# Fitting a nanobody to a Myxococcus SCP2 domain

The nanobody in this tutorial covers two helical stretches and an intervening strand of an SCP2 domain-containing protein from Myxococcus, a surface that mixes hydrophobic and acidic side chains. Nothing here comes from a binding experiment: every structure and outcome is predicted.

Target sequence: MSNTLATITPEHWARILSTVFGQVSQEPLCRPILASIGRIRFQLLLKDRPELSYWEEYLGDKVVPHLGIAEEFHVQAETTFAVFTGTLLRTLSLMEAAADEAYEIRGDTEALMRCANLLPYVMVTFSRVVGTELPPEQERRS

Starting nanobody: DVQLQASGGGSVQAGGSLRLSCVASQNISQFSLLGWYRQVPGSQRERVALIMLRDIGYAGSVEGRFTISRDNAKNSIYLQMNNLKPEDSAVYYCRAKGNDNYWGQGTQVTVSS

Computed backbone of the complex, before any changes:
Amino acid sequence: MSNTLATITPEHWARILSTVFGQVSQEPLCRPILASIGRIRFQLLLKDRPELSYWEEYLGDKVVPHLGIAEEFHVQAETTFAVFTGTLLRTLSLMEAAADEAYEIRGDTEALMRCANLLPYVMVTFSRVVGTELPPEQERRS
Amino acid sequence: DVQLQASGGGSVQAGGSLRLSCVASQNISQFSLLGWYRQVPGSQRERVALIMLRDIGYAGSVEGRFTISRDNAKNSIYLQMNNLKPEDSAVYYCRAKGNDNYWGQGTQVTVSS
């Protein structure tokens, strides 16, 4: 059983991803955003933790995460697990990470820009889910 | 291959304004990061203003005085510079990044006291 993101198992990571994107897909404010994104496969390569790499399947009415590597994708972002999770938790600035080329983008960047409209909801939901399942160590000591 | 053409530089007195333009040879909606940097001789190029996805960020020294914007229809990025100071004197470079990283040729801004 994983106690932190740094030690998370692929199975636990997959459950977190499923919970996050399931909640985002059910959020009424996300419905028009998902419709405007349409059908896109967005791959996340996590070069330091390749077993945690996954891809997001946008279907127009929902987004479904898949652990592993897609045979085909429209756009791919490559980074480290710490940078990815840090930017989603907003403990690292996404703008500075992108400017410092901590992300390598390949493929359809216009599709990336459409998917980015969902990002604020993903960040809030990811933070909530991680905070519930992997609480900070100081909270556990009390 | 993407080409960026920067323009709008010039000489102004302190307190003045200038508007820089950067025209891309391709659709700028394909870039995840757009921005302006500046460089004085002997120094490293520094960030001035960035658009990344939907967010805008400024260097502290220019916040409140400079405004970055984009016009996708004209494939253009702008930097409105107000209340200019002598320390704003530099060559200004635009940047566009998607799959690859592209820079404009630069435009000189000179602010006299």
């Amino acid at each position: 059983m994983s106690n932190t993101l740094a030690t998370i198992t692929p199975e636990h990571w997959a459950r977190i991803l499923s919970t996050v994107f399931g909640q985002v897909s059910q959020e009424p404010l996300c419905r028009p955003i998902l419709a405007s994104i349409g059908r896109i496969r967005f791959q996340l390569l996590l070069k330091d933790r390749p077993e945690l790499s996954y891809w997001e399947e946008y279907l127009g009415d929902k987004v479904v995460p898949h652990l592993g590597i897609a045979e085909e994708f429209h756009v791919q972002a490559e980074t480290t697990f710490a940078v990815f999770t840090g930017t989603l938790l907003r403990t690292l600035s996404l703008m500075e990470a992108a400017a410092d080329e901590a992300y390598e983008i390949r493929g359809d960047t216009e599709a990336l820009m459409r998917c980015a409209n969902l990002l604020p909801y993903v960040m809030v939901t990811f933070s909530r889910v991680v905070g519930t399942e992997l609480p900070p160590e100081q909270e556990r000591r009390s | 291959d993407v080409q960026l053409q920067a323009s709008g530089g010039g000489s102004v007195q302190a307190g003045g304004s200038l508007r820089l333009s950067c025209v891309a040879s391709q659709n700028i909606s394909q870039f995840s990061l757009l921005g302006w940097y500046r460089q004085v001789p002997g120094s490293q190029r520094e960030r001035v203003a960035l658009i990344m996805l939907r967010d805008i960020g400024y260097a502290g020294s220019v916040e409140g005085r400079f405004t970055i914007s984009r016009d996708n229809a004209k494939n253009s990025i702008y930097l409105q510079m107000n209340n200019l100071k002598p320390e704003d004197s530099a060559v200004y470079y635009c940047r566009a990044k998607g799959n690859d990283n592209y820079w404009g040729q630069g435009t000189q801004v000179t602010v006299s006291s």

Numbering is sequential along each chain, not by an antibody scheme. Each trial swaps binder residues in the working design, the best so far.

## The hydrophobic patch and its surroundings

Trial 1. Binder S29 hydrogen-bonds to target E110, and binder L33 rests on target A98 and A99. What does S29->Y + L33->F do in CDR1?

Prediction: The pair is very harmful, leaving no reliable pose. The flat alanine patch may lack room for a ring, though either swap could be responsible.

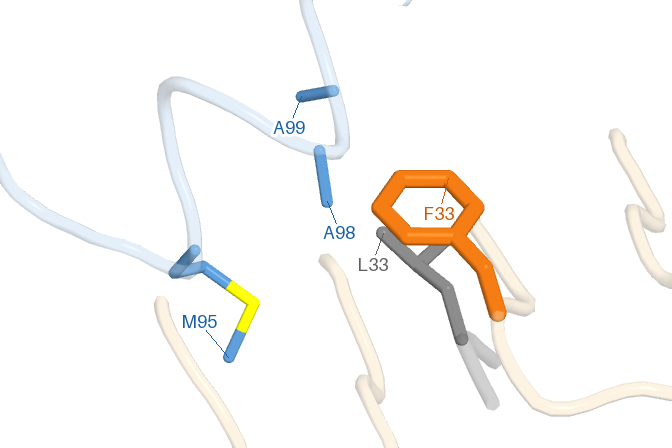
L33->F beside target M95, A98 and A99, with the old side chain gray, the new orange and target residues blue. In every panel, a dashed line is a polar contact in that particular model; some don't hold up in repeat predictions, and the text doesn't count them.

Trial 2. In CDR2, L50 touches target M95, while M52 covers target L94, M95 and A98. How does L50->T + M52->V fare?

Prediction: It is very harmful, and no convincing complex forms. Shorter, beta-branched side chains probably leave this greasy patch poorly covered.

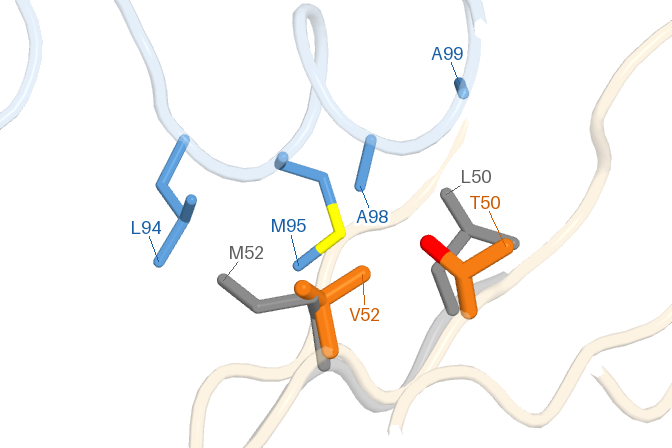
L50->T + M52->V near target L94, M95, A98 and A99.

Trial 3. Binder S29 bonds to target E110. In CDR3, K97 grazes target A98, E101 and Y103, and G98 grazes target I105 and T109. What comes of S29->R + K97->R + G98->Y?

Prediction: The set is helpful and enters the working design. R29 forms a salt bridge with target E110, and R97 forms one with target E101 while bonding to the Y103 backbone. Y98 lies on target I105 and R106 and bonds to the G107 backbone, which binder N99 releases. Longer reach plausibly helps, but no swap earns sole credit.

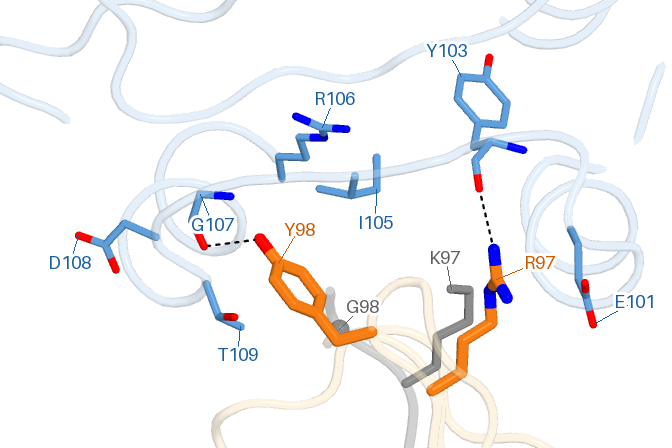
K97->R + G98->Y near target E101, Y103, I105, R106 and G107.

## The strand and its flanking helices

Trial 4. Binder L33 now rests on target A99, and binder Y98 on the target strand at I105 and R106. What follows from L33->V + Y98->M?

Prediction: This is harmful. V33 shifts to target A98, and M98 keeps the strand packing without the bond to target G107, a likely cost.

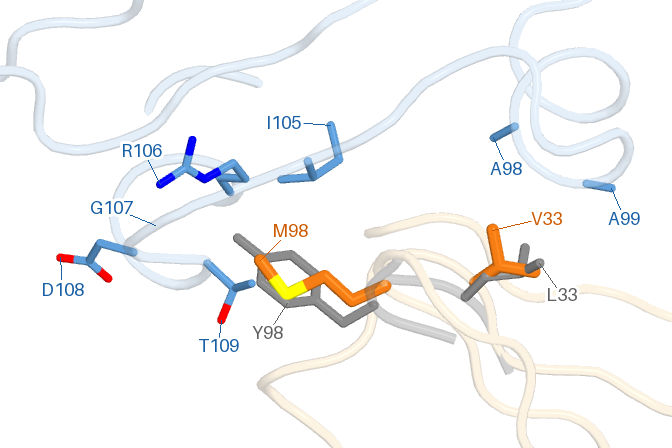
L33->V + Y98->M near target A98, A99, I105 and G107.

Trial 5. Binder S32 and G57 only brush target L112 and M95, respectively, while binder Y98 holds the strand. What about S32->R + G57->P + Y98->L?

Prediction: The effect is very harmful, with no dependable pose to inspect. Arginine may put charge against a hydrophobic surface, proline may strain the backbone, and leucine lacks tyrosine's hydroxyl.

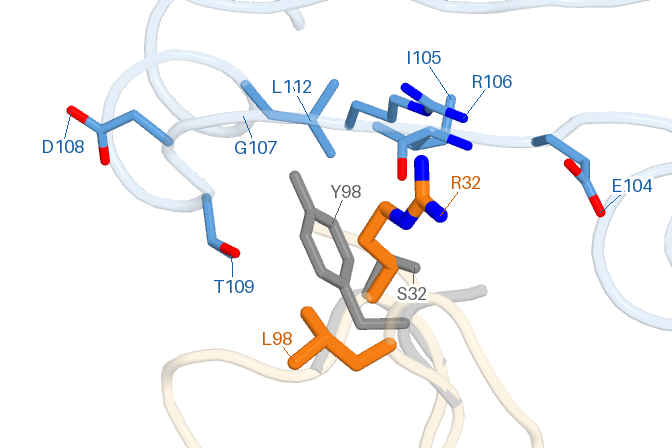
S32->R + Y98->L overlaid on the working design's pose, near target I105, G107 and L112.

Trial 6. Binder R29 pairs with target E110, L53 contacts target L112 and M113, and D55 skims target M95. Where does R29->K + L53->I + D55->Y lead?

Prediction: Although two swaps are conservative, the set is very harmful. The binder's placement becomes uncertain, so contacts cannot explain why.

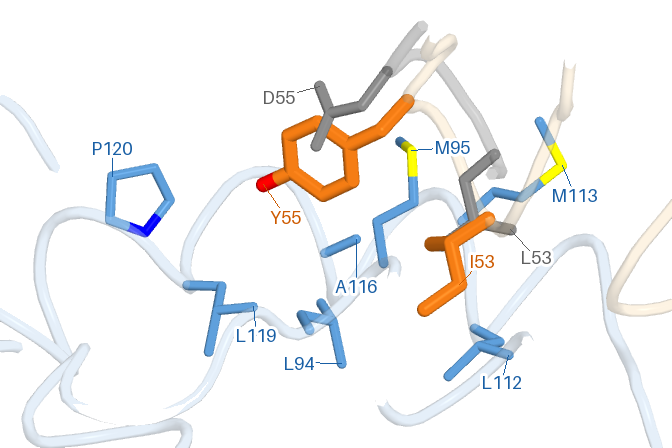
L53->I + D55->Y near target M95, L112, M113 and A116.

Trial 7. Binder I56 and G57 sit at the fringe of target M95, and Y98 bonds to target G107. How does I56->Y + G57->W + Y98->V turn out?

Prediction: It is harmful. Y56 stays peripheral, while W57 covers target M95 and bonds to target E96. V98 touches target I105 and T109 but loses R106 and G107, which may outweigh those gains.

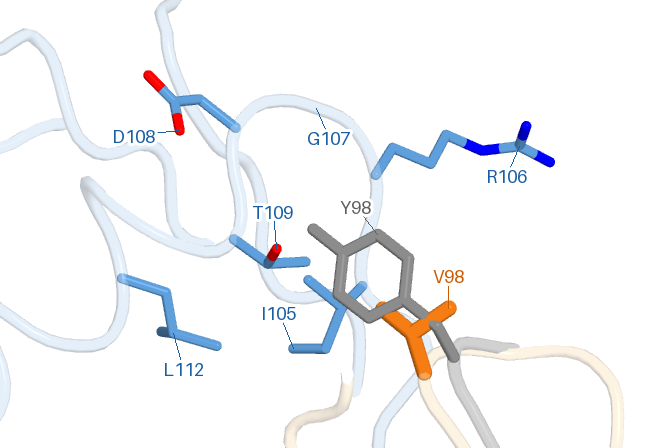
Y98->V near target I105, R106, G107 and T109.

## The acidic residues and their neighbours

Trial 8. Binder R54 bonds to target M113 and N117, while binder R97 and N101 both engage target E101. What happens with R54->T + R97->H + N101->K?

Prediction: Together they are very harmful. K101 gains a salt bridge to target E101, but T54 hardly reaches the target, H97 makes no lasting contact, and binder Y98 loses its hydrogen bond. One new charge pair apparently cannot replace two arginines.

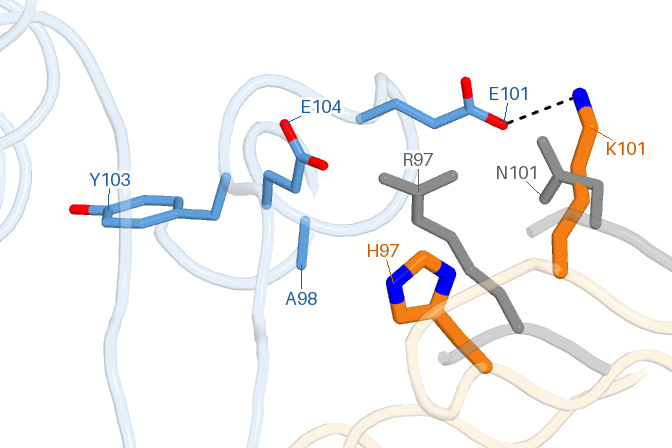
R97->H + N101->K near target A98, E101, Y103 and E104.

Trial 9. Binder G57 brushes target M95, and binder N101 bonds to target E101. What does G57->K + N101->S bring?

Prediction: The pair is harmful. K57 contacts target M95 and pairs with target E96, S101 keeps the hydrogen bond, and binder M52 leaves target A98. These contacts do not clearly explain the decline.

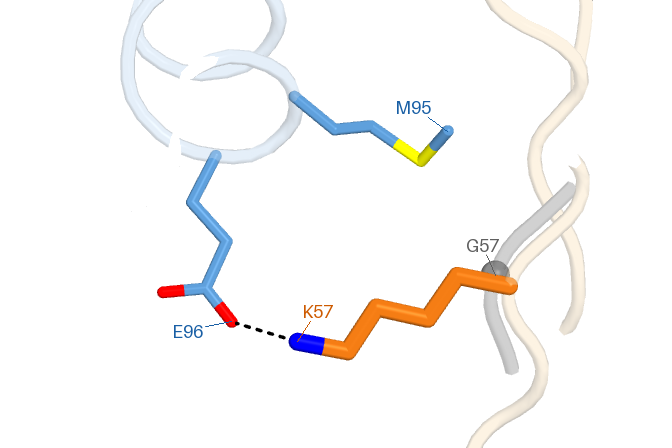
G57->K near target M95 and E96.

Trial 10. Binder L33 touches target A99, R97 holds target E101 and Y103, and Y98 lines the strand. How does L33->H + R97->Y + Y98->W compare?

Prediction: The trio is very harmful and yields no trustworthy pose. Lost charge and crowding by the new rings are possible causes.

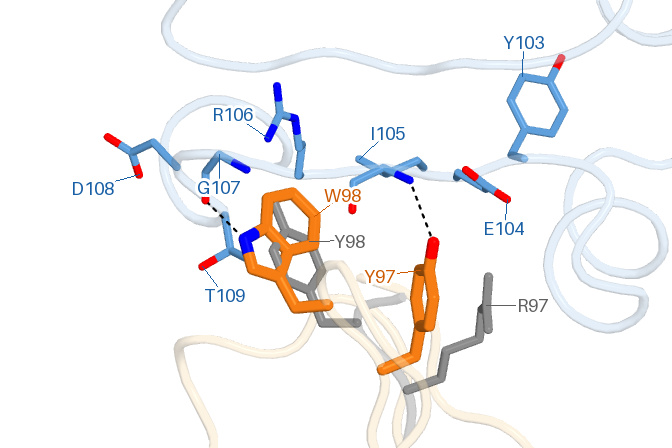
R97->Y + Y98->W along target Y103 to T109.

Trial 11. Binder L50 meets target M95, L53 meets target L112 and M113, and Y98 bonds to target G107. What results from L50->I + L53->M + Y98->F?

Prediction: The result is harmful. I50 keeps its contact and M53 adds target A116, but binder R97 loses its salt bridge. F98 retains the strand packing without the hydrogen bond, again suggesting that the hydroxyl matters.

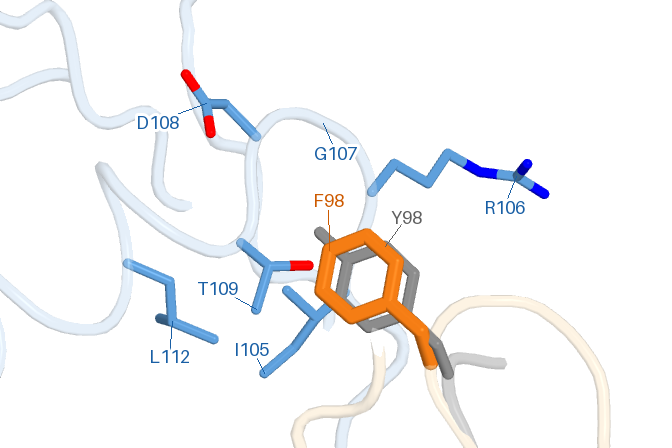
Y98->F near target I105, R106, G107 and T109.

Trial 12. Binder L53 rests on target L112 and M113, R95 grips target E101 and the A99 backbone, and N101 also bonds to target E101. What of L53->E + R95->K + N101->F?

Prediction: This is very harmful, with no settled complex. Charge on a hydrophobic patch and poorer partners for target E101 could both contribute.

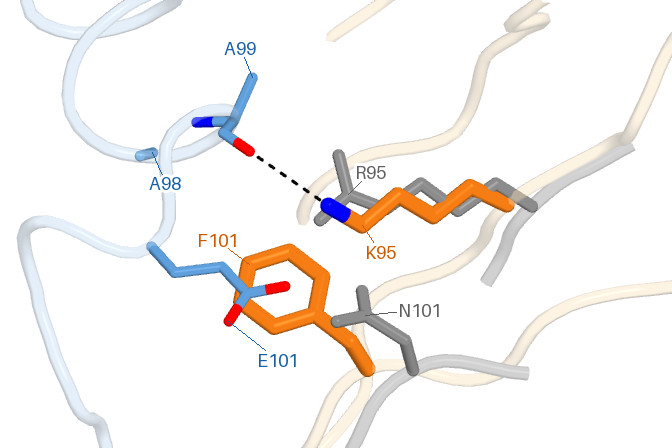
R95->K + N101->F near target A98, A99 and E101.

## From the strand edge to the second helix

Trial 13. Binder S32 skims target L112, G57 skims target M95, and binder D100 has no stable partner. What does S32->F + G57->K + D100->G do?

Prediction: The set is helpful and is carried forward. F32 presses on target I105, and K57 pairs with target E96. The backbones of binder N99 and G100 bond to target E104, which also takes over binder R97's salt bridge. Removing an aspartate may ease the approach to this acidic spot. G57->K also appears in trial 9, so its accompanying swaps seem to matter.

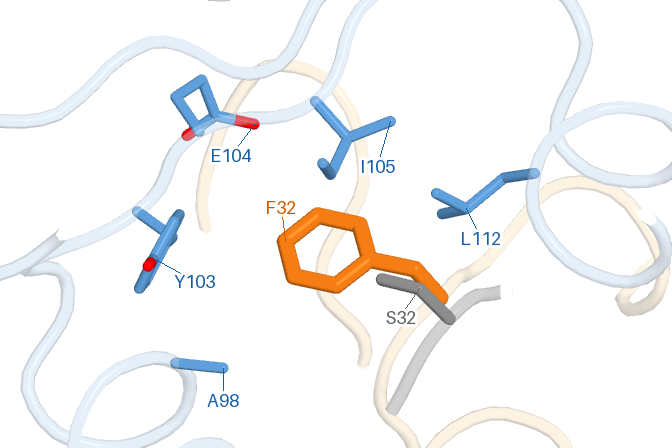
S32->F near target A98, I105 and L112.

Trial 14. Binder Q30 bonds through its backbone to target T109, and L53 touches target L112 and M113. How does Q30->K + L53->W fare?

Prediction: The pair is helpful, and the working design takes both. K30 keeps the backbone bond, while W53 spans target L112, M113 and A116. The broad ring probably covers this helix better, though packing also shifts elsewhere and neither swap is tested alone.

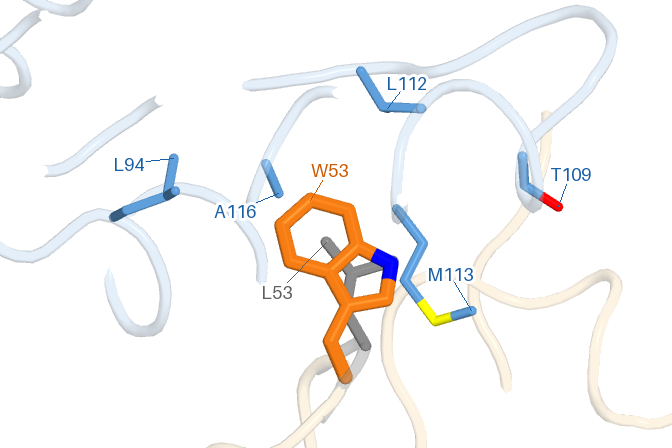
L53->W near target L112, M113 and A116.

Trial 15. Binder R97 engages target E104 and the A98 and Y103 backbones, while binder N99 bonds to target E104, I105 and R106. What follows from R97->Q + N99->G?

Prediction: The change is very harmful. Both new residues make only glancing contact, suggesting that the lost polar network anchors CDR3.

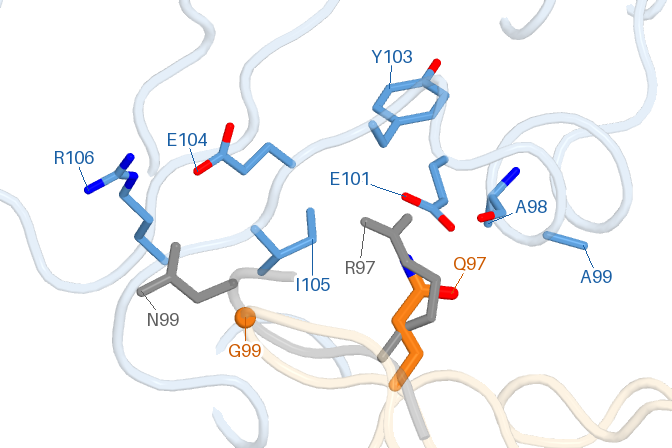
R97->Q + N99->G near target A98 and Y103 to R106.

Trial 16. Binder R29 pairs with target E110, F32 touches target A98 and I105, and Y98 spans the strand and target T109. What comes of R29->S + F32->Y + Y98->Q?

Prediction: It is harmful. Y32 reaches more of the helix, but S29 offers only a hydrogen bond, Q98 retains only target T109, and binder N99 loses its strand bonds. Those losses likely outweigh the added packing.

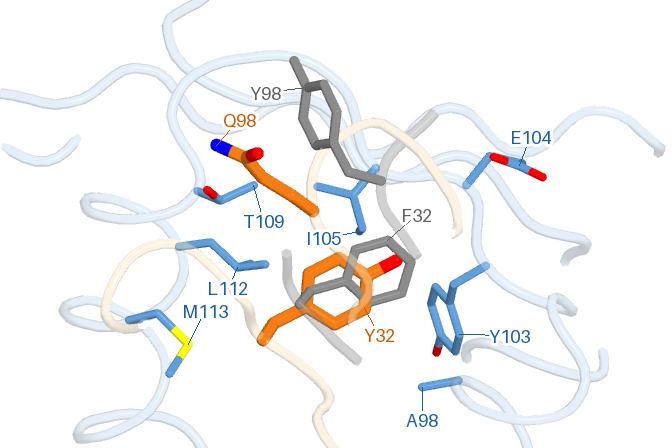
F32->Y + Y98->Q near target I105, T109, L112 and M113.

## The whole interface

The best design comes from trial 14 and carries S29->R + Q30->K + S32->F + L53->W + G57->K + K97->R + G98->Y + D100->G. Relative to the start, this combination is predicted to be very helpful, with a confidently modelled interface.

Final nanobody: DVQLQASGGGSVQAGGSLRLSCVASQNIRKFFLLGWYRQVPGSQRERVALIMWRDIKYAGSVEGRFTISRDNAKNSIYLQMNNLKPEDSAVYYCRARYNGNYWGQGTQVTVSS

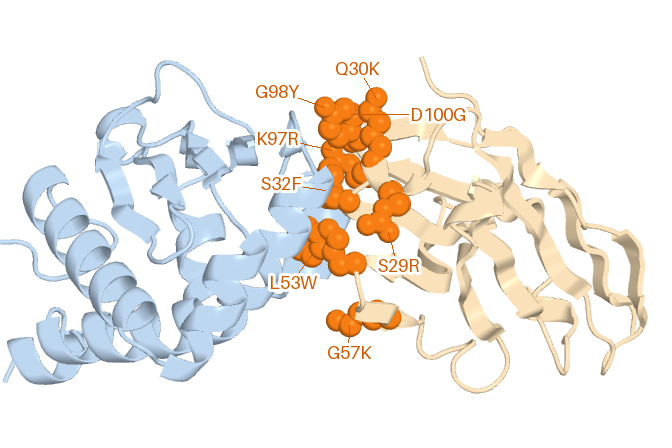
The final complex, with the target pale blue, the binder pale orange and side chains that differ from the start as orange spheres.

The predictions favor a hydrophobic centre of binder F32, L33, L50, M52 and W53. Around it they favor positive side chains: binder R29, R47, K57, R95 and R97, facing target E110, D100, E96, E101 and E104, respectively. Along the strand, they favor binder Y98 for both packing and hydrogen bonding, with N99 and G100 supplying backbone bonds.

Because the swaps come in groups, lessons about single positions remain inferences. The predictions argue against shortening binder L50 and M52 together, putting rings at 33 or charge at 32 or 53, and replacing R97 or Y98.